Nanobody design against a helical face of Cmr5

The site on the bacterial CRISPR type III-B/RAMP module-associated protein Cmr5 poses a problem of mixed chemistry. Its helices display aromatic and aliphatic side chains among arginines, lysine and glutamate, so a binder has to cover nonpolar surface while accommodating nearby charges. All structures and binding outcomes here are computed predictions, not experimental measurements.

Target sequence: MRTLKQEYATTAFRFVEEVRDKKFKKEYLSRVKKLPSMITHNGLLTTLTFLYSKAKGDLENKADGVILRQLVEFLSDNEENVEGFIRKLAEETDFKKLLLYTKRALQLSQWLKRIAEGTLEEETSNAN

Starting nanobody sequence: QVQLVESGGGLVQAGASLRLSCAASGSFDGILVLRKGWYRQAPGKQRELVAAILEDDGTTNYADSVKGRFTISRDRAKNMVYLQMNSLKPEDTAVYYCNFVLLDDDQLRNSWGQGTQVTVSS

Computed backbone of the complex, before any changes:
Amino acid sequence: MRTLKQEYATTAFRFVEEVRDKKFKKEYLSRVKKLPSMITHNGLLTTLTFLYSKAKGDLENKADGVILRQLVEFLSDNEENVEGFIRKLAEETDFKKLLLYTKRALQLSQWLKRIAEGTLEEETSNAN
Amino acid sequence: QVQLVESGGGLVQAGASLRLSCAASGSFDGILVLRKGWYRQAPGKQRELVAAILEDDGTTNYADSVKGRFTISRDRAKNMVYLQMNSLKPEDTAVYYCNFVLLDDDQLRNSWGQGTQVTVSS
């Protein structure tokens, strides 16, 4: 049985590995370093809609689009597309559900930051 | 503390096959294996990824230069990782290194073997 920490860590590692060889990995690293702060200060819905506006419909080849897809994949257990999940979250009236989504997103974002810094930042630091 | 030991290298003719093995030993208490892989370094060149396998779901990734010729596999129960190398070319000559990416008490760590020499003569 996997602990909750192991679930977040394993998921985050898989997500960061998706971008290791991508042209936009530096942009991805920069965004995920800020992601926990964005969620904490602006809330989950605002963070998702910001990423959505930056993605401009590209969920595969832009850092912010990939991050948005990854967050929605995790939070919806792969049952919603991006637009559907944002709408679901915007229409949700149960504060306890909203808080749970936000806590899960924050935990994943902290692991994304930690793992991206540990695997992508070393390459970026060497480039400087 | 996890220690990695490669075996199976050697001198072979072009077109031959080799199978590399990597055995992990030591304590895995509090350690989660995230990825197993093989890197290689030819003289005068930078170390490059050859093949990797994600421990969670078995997804594989290969360098373009080895696709179709090399196959990574693992034995999860024995904490082993293998590299089957077919149709070897002189360009495959290098020291091959086993790599595990580990999560050890919230810290991401790379563990490396000492390397095994593969030499492919024409």

Numbering is sequential along each chain, not by an antibody scheme. Replacements are always in the binder, and each design is compared with the parent, the best design so far.

1. The replacements L to I at position 54, L to V at position 108 and N to H at position 110 are together predicted to be helpful. In CDR2, I54 keeps the leucine's contacts with target F13 and E17. In CDR3, V108 stays against target G118 and adds I115, while H110 reaches target E122, where asparagine had no lasting partner. Binder D56 gains a salt bridge to target R14, though binder V101 loosens from target F13. No single replacement can take the credit, and all three pass into the new parent.

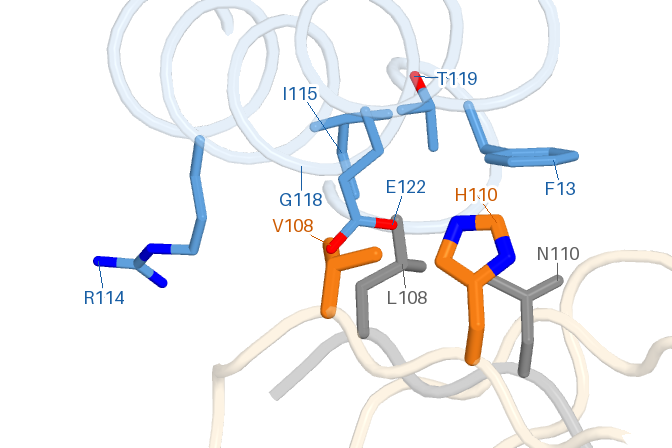
L to V at position 108 and N to H at position 110 are shown with old side chains gray, new ones orange and target residues, including I115, G118 and E122, blue. Only one of the repeated predictions is pictured each time, with dashes for its possible hydrogen bonds; the text counts only contacts that most of the models share.

2. With L to N at position 34 and D to E at position 57, predicted affinity is much lower. In the parent, L34 of CDR1 rests on target F13, and D57 of CDR2 lies against target R14. The variant cannot be placed reliably on the target. A polar amide may be a poor substitute for leucine beside an aromatic ring, although the longer acid could also contribute. The parent is kept.

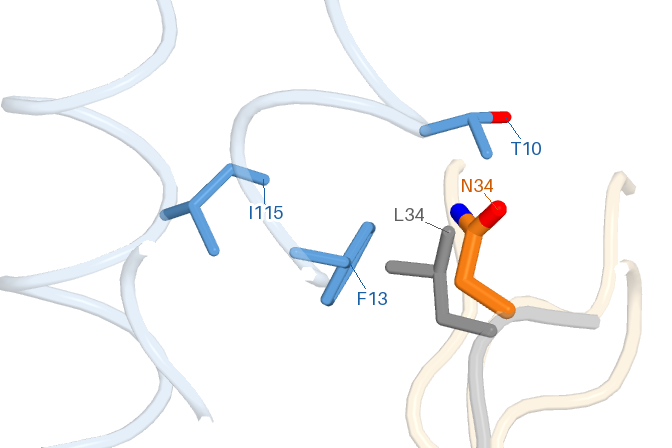
L to N at position 34 is shown with target T10, F13 and I115.

3. Combining L to I at position 32, V to I at position 101 and L to I at position 102 is predicted to be neutral. I32 meets target Q6 as leucine did, and position 102 has no persistent contact in either form. I101 settles against target F13 and T119, which valine only grazed, but the set brings no net gain and is not carried forward.

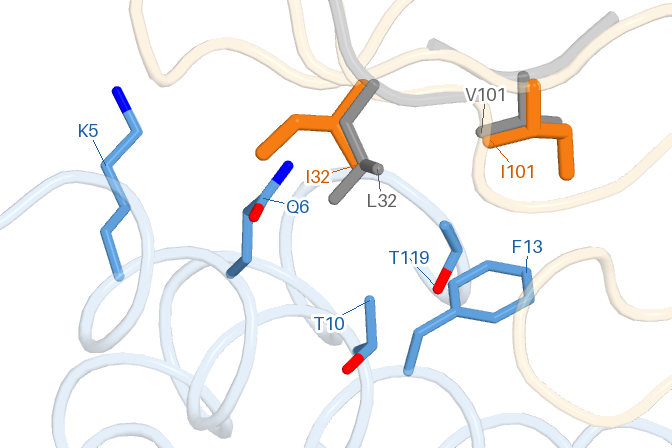
L to I at position 32 and V to I at position 101 appear with target K5, Q6, F13 and T119.

4. The design with L to I at position 32 and L to V at position 103 is a better predicted binder and becomes the parent. I32 now touches target K5 as well as Q6, and the smaller V103 preserves the contact with target W111. Binder L34 gains target T10, while binder D106 leaves W111. The β-branched side chains may seat CDR1 and CDR3 more favorably, though neither is tested alone.

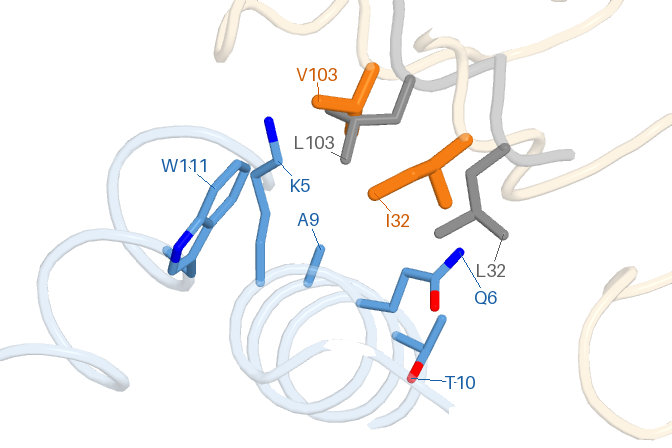
L to I at position 32 and L to V at position 103 appear with target K5, Q6 and W111.

5. Replacing R to W at position 35, N to R at position 61 and H to N at position 110 is predicted to be harmful. W35 lies against target F13 and E17 but cannot form the arginine's salt bridge to E17. R61 loses the asparagine's faint contact with that glutamate, and N110 gives up the hydrogen bond that the parent's H110 makes to the target G118 backbone. The bridge from binder D56 to target R14 also goes. These polar losses plausibly explain the result, and the parent stands.

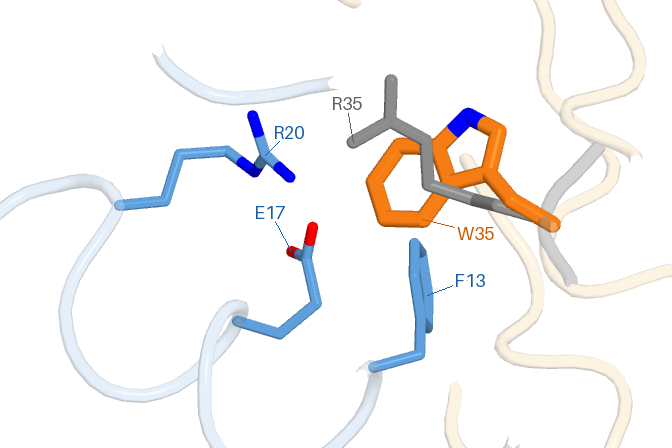
R to W at position 35 is shown with target F13, E17 and R20.

6. Together, L to S at position 34, D to R at position 56 and V to D at position 108 are predicted to be strongly deleterious. No dependable complex emerges, so any explanation rests on the parent, which is retained. There, D56 pairs with target R2 and R14, which would probably repel an arginine. Serine would cover less of target T10 and F13, and D108 would put a charge against nonpolar target I115 and G118.

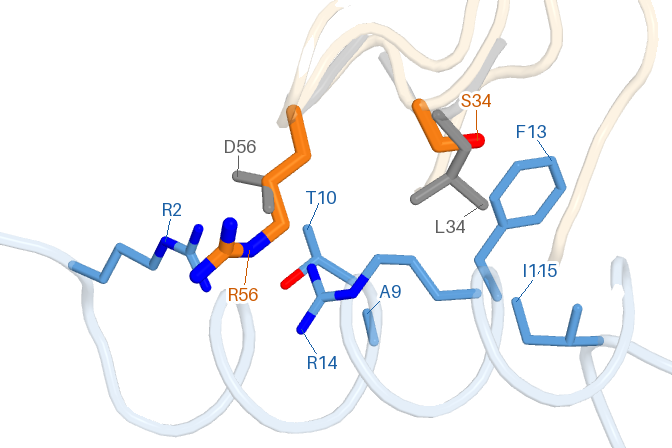
D to R at position 56 and L to S at position 34 are overlaid on the parent's pose near target R2, T10, F13 and R14.

7. The pair L to Y at position 34 and I to F at position 54 gives a far poorer predicted binder and is dropped. Both of the parent's aliphatic side chains contact target F13, with L34 also on target T10 and I54 on target E17. The variant's binding mode is uncertain, but two added rings around F13 may be too bulky.

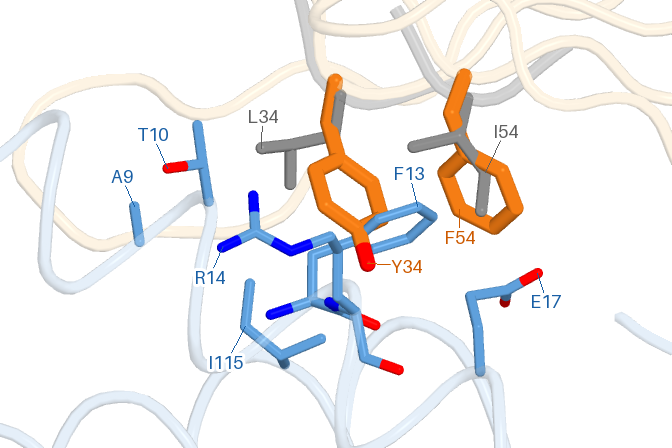
L to Y at position 34 and I to F at position 54 are overlaid on the parent's pose near target T10, F13 and E17.

8. After R to G at position 35, N to S at position 61 and V to I at position 101, predicted affinity is higher. Glycine forfeits the salt bridge to target E17 and most of the contact with F13, but it also removes a positive charge close to target R20. S61 drops a marginal contact with target E17, and I101 firms up those with target F13 and T119. Binder L34 adds target A9, and binder I54 adds target R14. Less repulsion and crowding may let the surfaces fit more closely. This design becomes the parent.

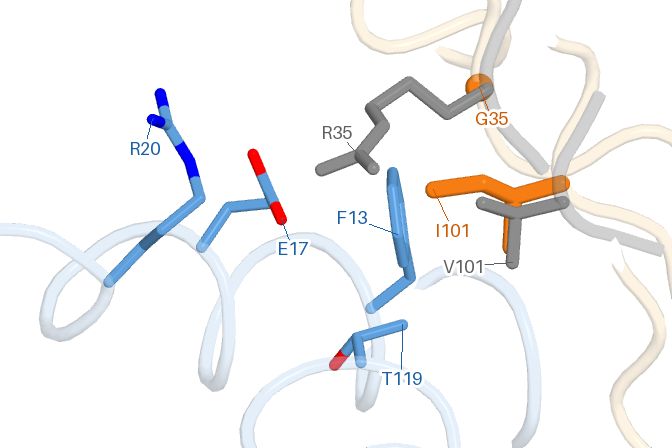
R to G at position 35 and V to I at position 101 appear with target F13, E17, R20 and T119.

9. The set D to Q at position 56, S to W at position 61 and D to V at position 106 is predicted to be very harmful. The parent's D56 bridges to target R2 and R14, and its D106 to target K5, while S61 has no stable partner. The variant has no trustworthy placement, plausibly because neutral side chains cannot sustain those charge pairs. The parent is unchanged.

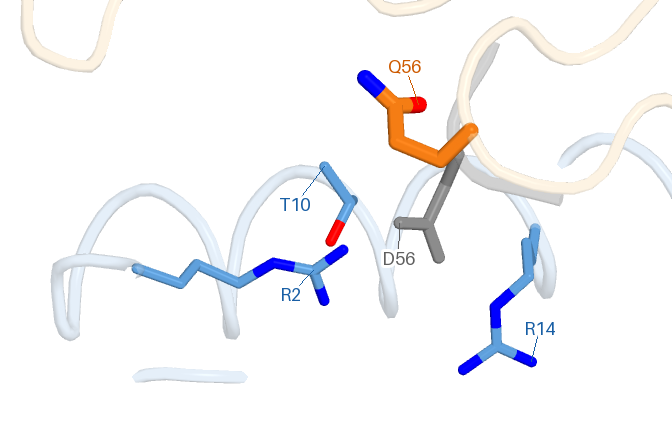
D to Q at position 56 is overlaid on the parent's pose near target R2, T10 and R14.

10. With I to L at position 32, G to K at position 35 and V to F at position 108, predicted affinity is far lower. L32 keeps target Q6 but loses K5. K35 contacts target F13 and pairs with E17, yet returns a positive charge near R20. F108 spreads beyond target I115 and G118 to R114 and T119, while binder L34 loses target A9, T10 and I115. The added bulk may lever that leucine out of place, so new contacts need not mean a better fit. The parent remains.

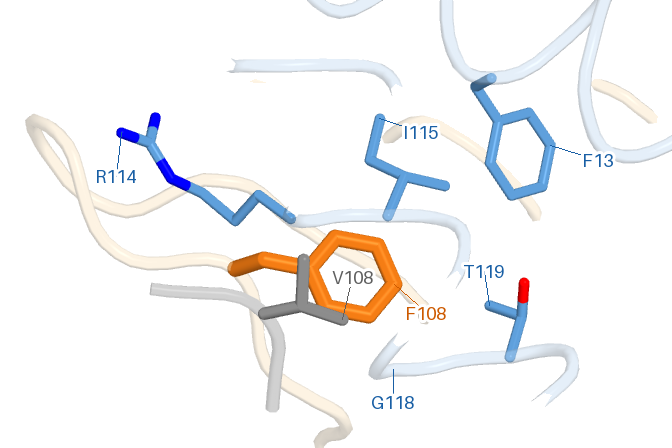
V to F at position 108 is shown with target R114, I115, G118 and T119.

11. A design carrying G to L at position 35 and V to F at position 108 is a much poorer predicted binder and is set aside. In the parent, G35 just brushes target F13 and V108 fits against target I115 and G118. The variant's contacts cannot be assigned with confidence. Neither replacement adds charge, which suggests that size is the difficulty.

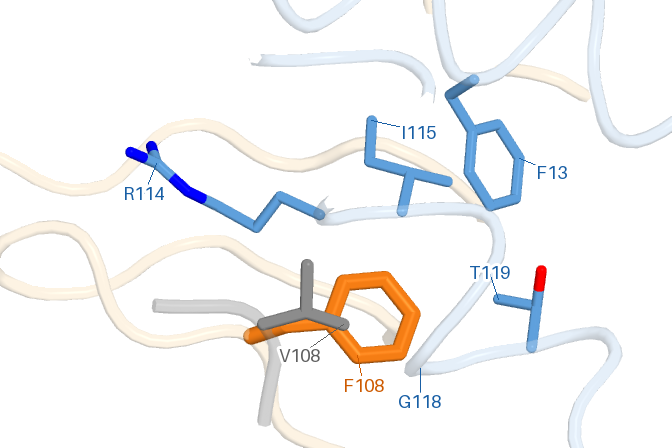
V to F at position 108 appears beside target F13, I115 and G118.

12. The replacements I to A at position 32, D to S at position 56 and V to A at position 103 are predicted to be highly deleterious. They yield no reliable complex and are not kept. The alanines would offer less surface to target K5, Q6 and W111, and serine lacks the charge that pairs with target R2 and R14. Any of these losses could matter.

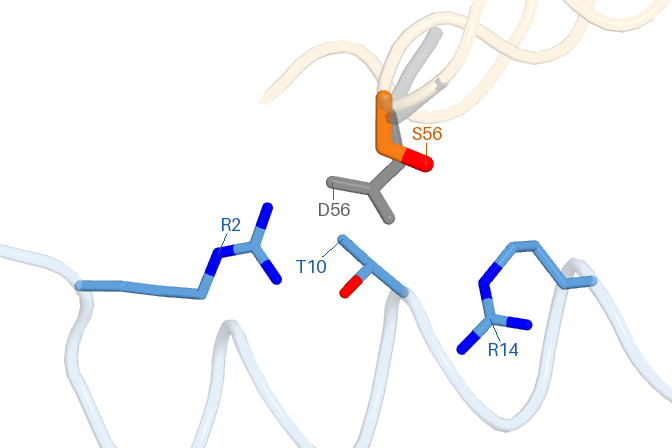
D to S at position 56 is overlaid on the parent's pose near target R2, T10 and R14.

13. Combining L to F at position 34, G to L at position 35 and D to S at position 56 makes predicted affinity much lower. The parent's L34 nestles among target A9, T10, F13 and I115, with G35 beside F13. Enlarging both may overfill this space, while serine would remove the bridges to target R2 and R14. The variant's orientation is unresolved, and the parent stays.

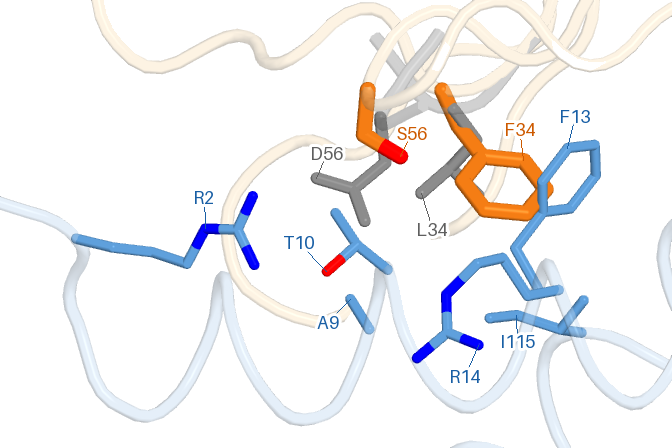
L to F at position 34 and D to S at position 56 are overlaid on the parent's pose near target R2, F13, R14 and I115.

14. Pairing L to F at position 34 with V to L at position 108 is predicted to be very harmful. No credible arrangement replaces the parent's packing around target F13, I115 and G118, and the pair is discarded. The starting design does dock with leucine at 108, so F34 is the likelier cause, although that comparison involves a different background.

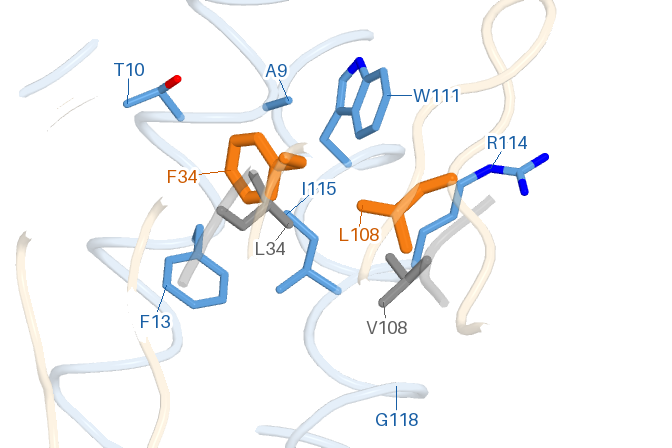
L to F at position 34 and V to L at position 108 appear with target A9, F13, I115 and G118.

15. The design with D to G at position 56 and I to K at position 101 is a far poorer predicted binder. G56 only grazes target R2, losing the bridges to R2 and R14 and the contact with T10. K101 keeps target F13 but loses T119, and binder L34 slips off target T10. Lost charge pairing and a lysine in nonpolar surroundings are both plausible costs. The parent is kept.

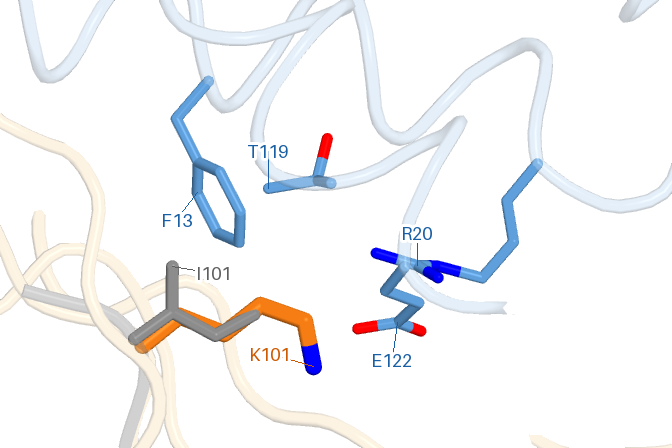
I to K at position 101 is shown with target F13, R20, T119 and E122.

16. Taken together, L to M at position 34, V to I at position 103 and V to Q at position 108 are predicted to be strongly deleterious. Each lengthens a side chain that already meets the target in the parent, at F13, W111 and I115 respectively. Crowding or the glutamine's polarity may be responsible, but without a reliable complex the contacts cannot say. None is carried forward.

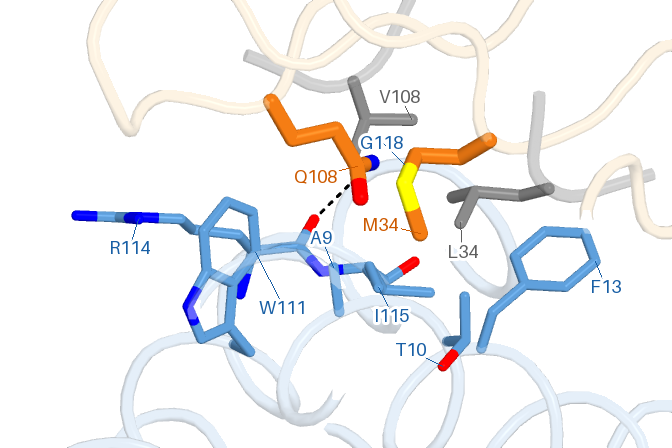
L to M at position 34 and V to Q at position 108 appear with target A9, F13, I115 and G118.

The best overall is design 8, which also carries the replacements from designs 1 and 4. It is a far better predicted binder than the start, and its interface is modelled with confidence.

Final nanobody sequence: QVQLVESGGGLVQAGASLRLSCAASGSFDGIIVLGKGWYRQAPGKQRELVAAIIEDDGTTSYADSVKGRFTISRDRAKNMVYLQMNSLKPEDTAVYYCNFILVDDDQVRHSWGQGTQVTVSS

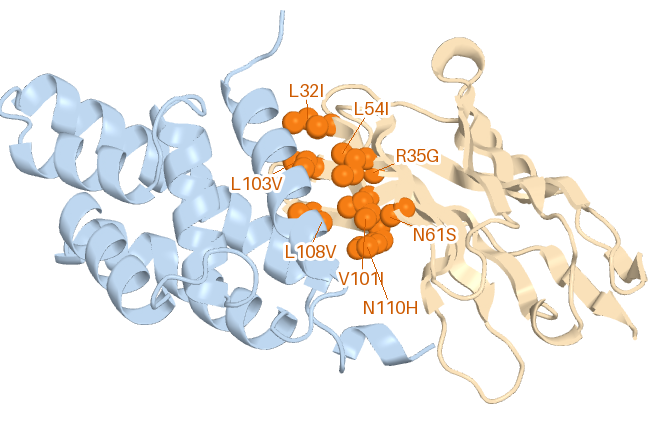
The whole final complex is shown with the target pale blue, the binder pale orange and side chains that differ from the start as orange spheres.

For this target, the predictions favor closely fitted aliphatic side chains flanked by acids, though each preference is inferred from grouped replacements. Binder L34, I54 and I101 surround target F13, with glycine at binder position 35 apparently leaving them room. Binder I32 covers target K5 and Q6, binder V103 meets target W111, and binder V108 sits on target I115 and G118. Among the polar contacts, binder D56 pairs with target R2 and R14, binder D106 pairs with target K5, and binder H110 hydrogen-bonds to the target G118 backbone. The predictions disfavor designs that replace L34, remove the acid at 56, refill position 35, put a positive charge at 101, or make 108 larger or polar.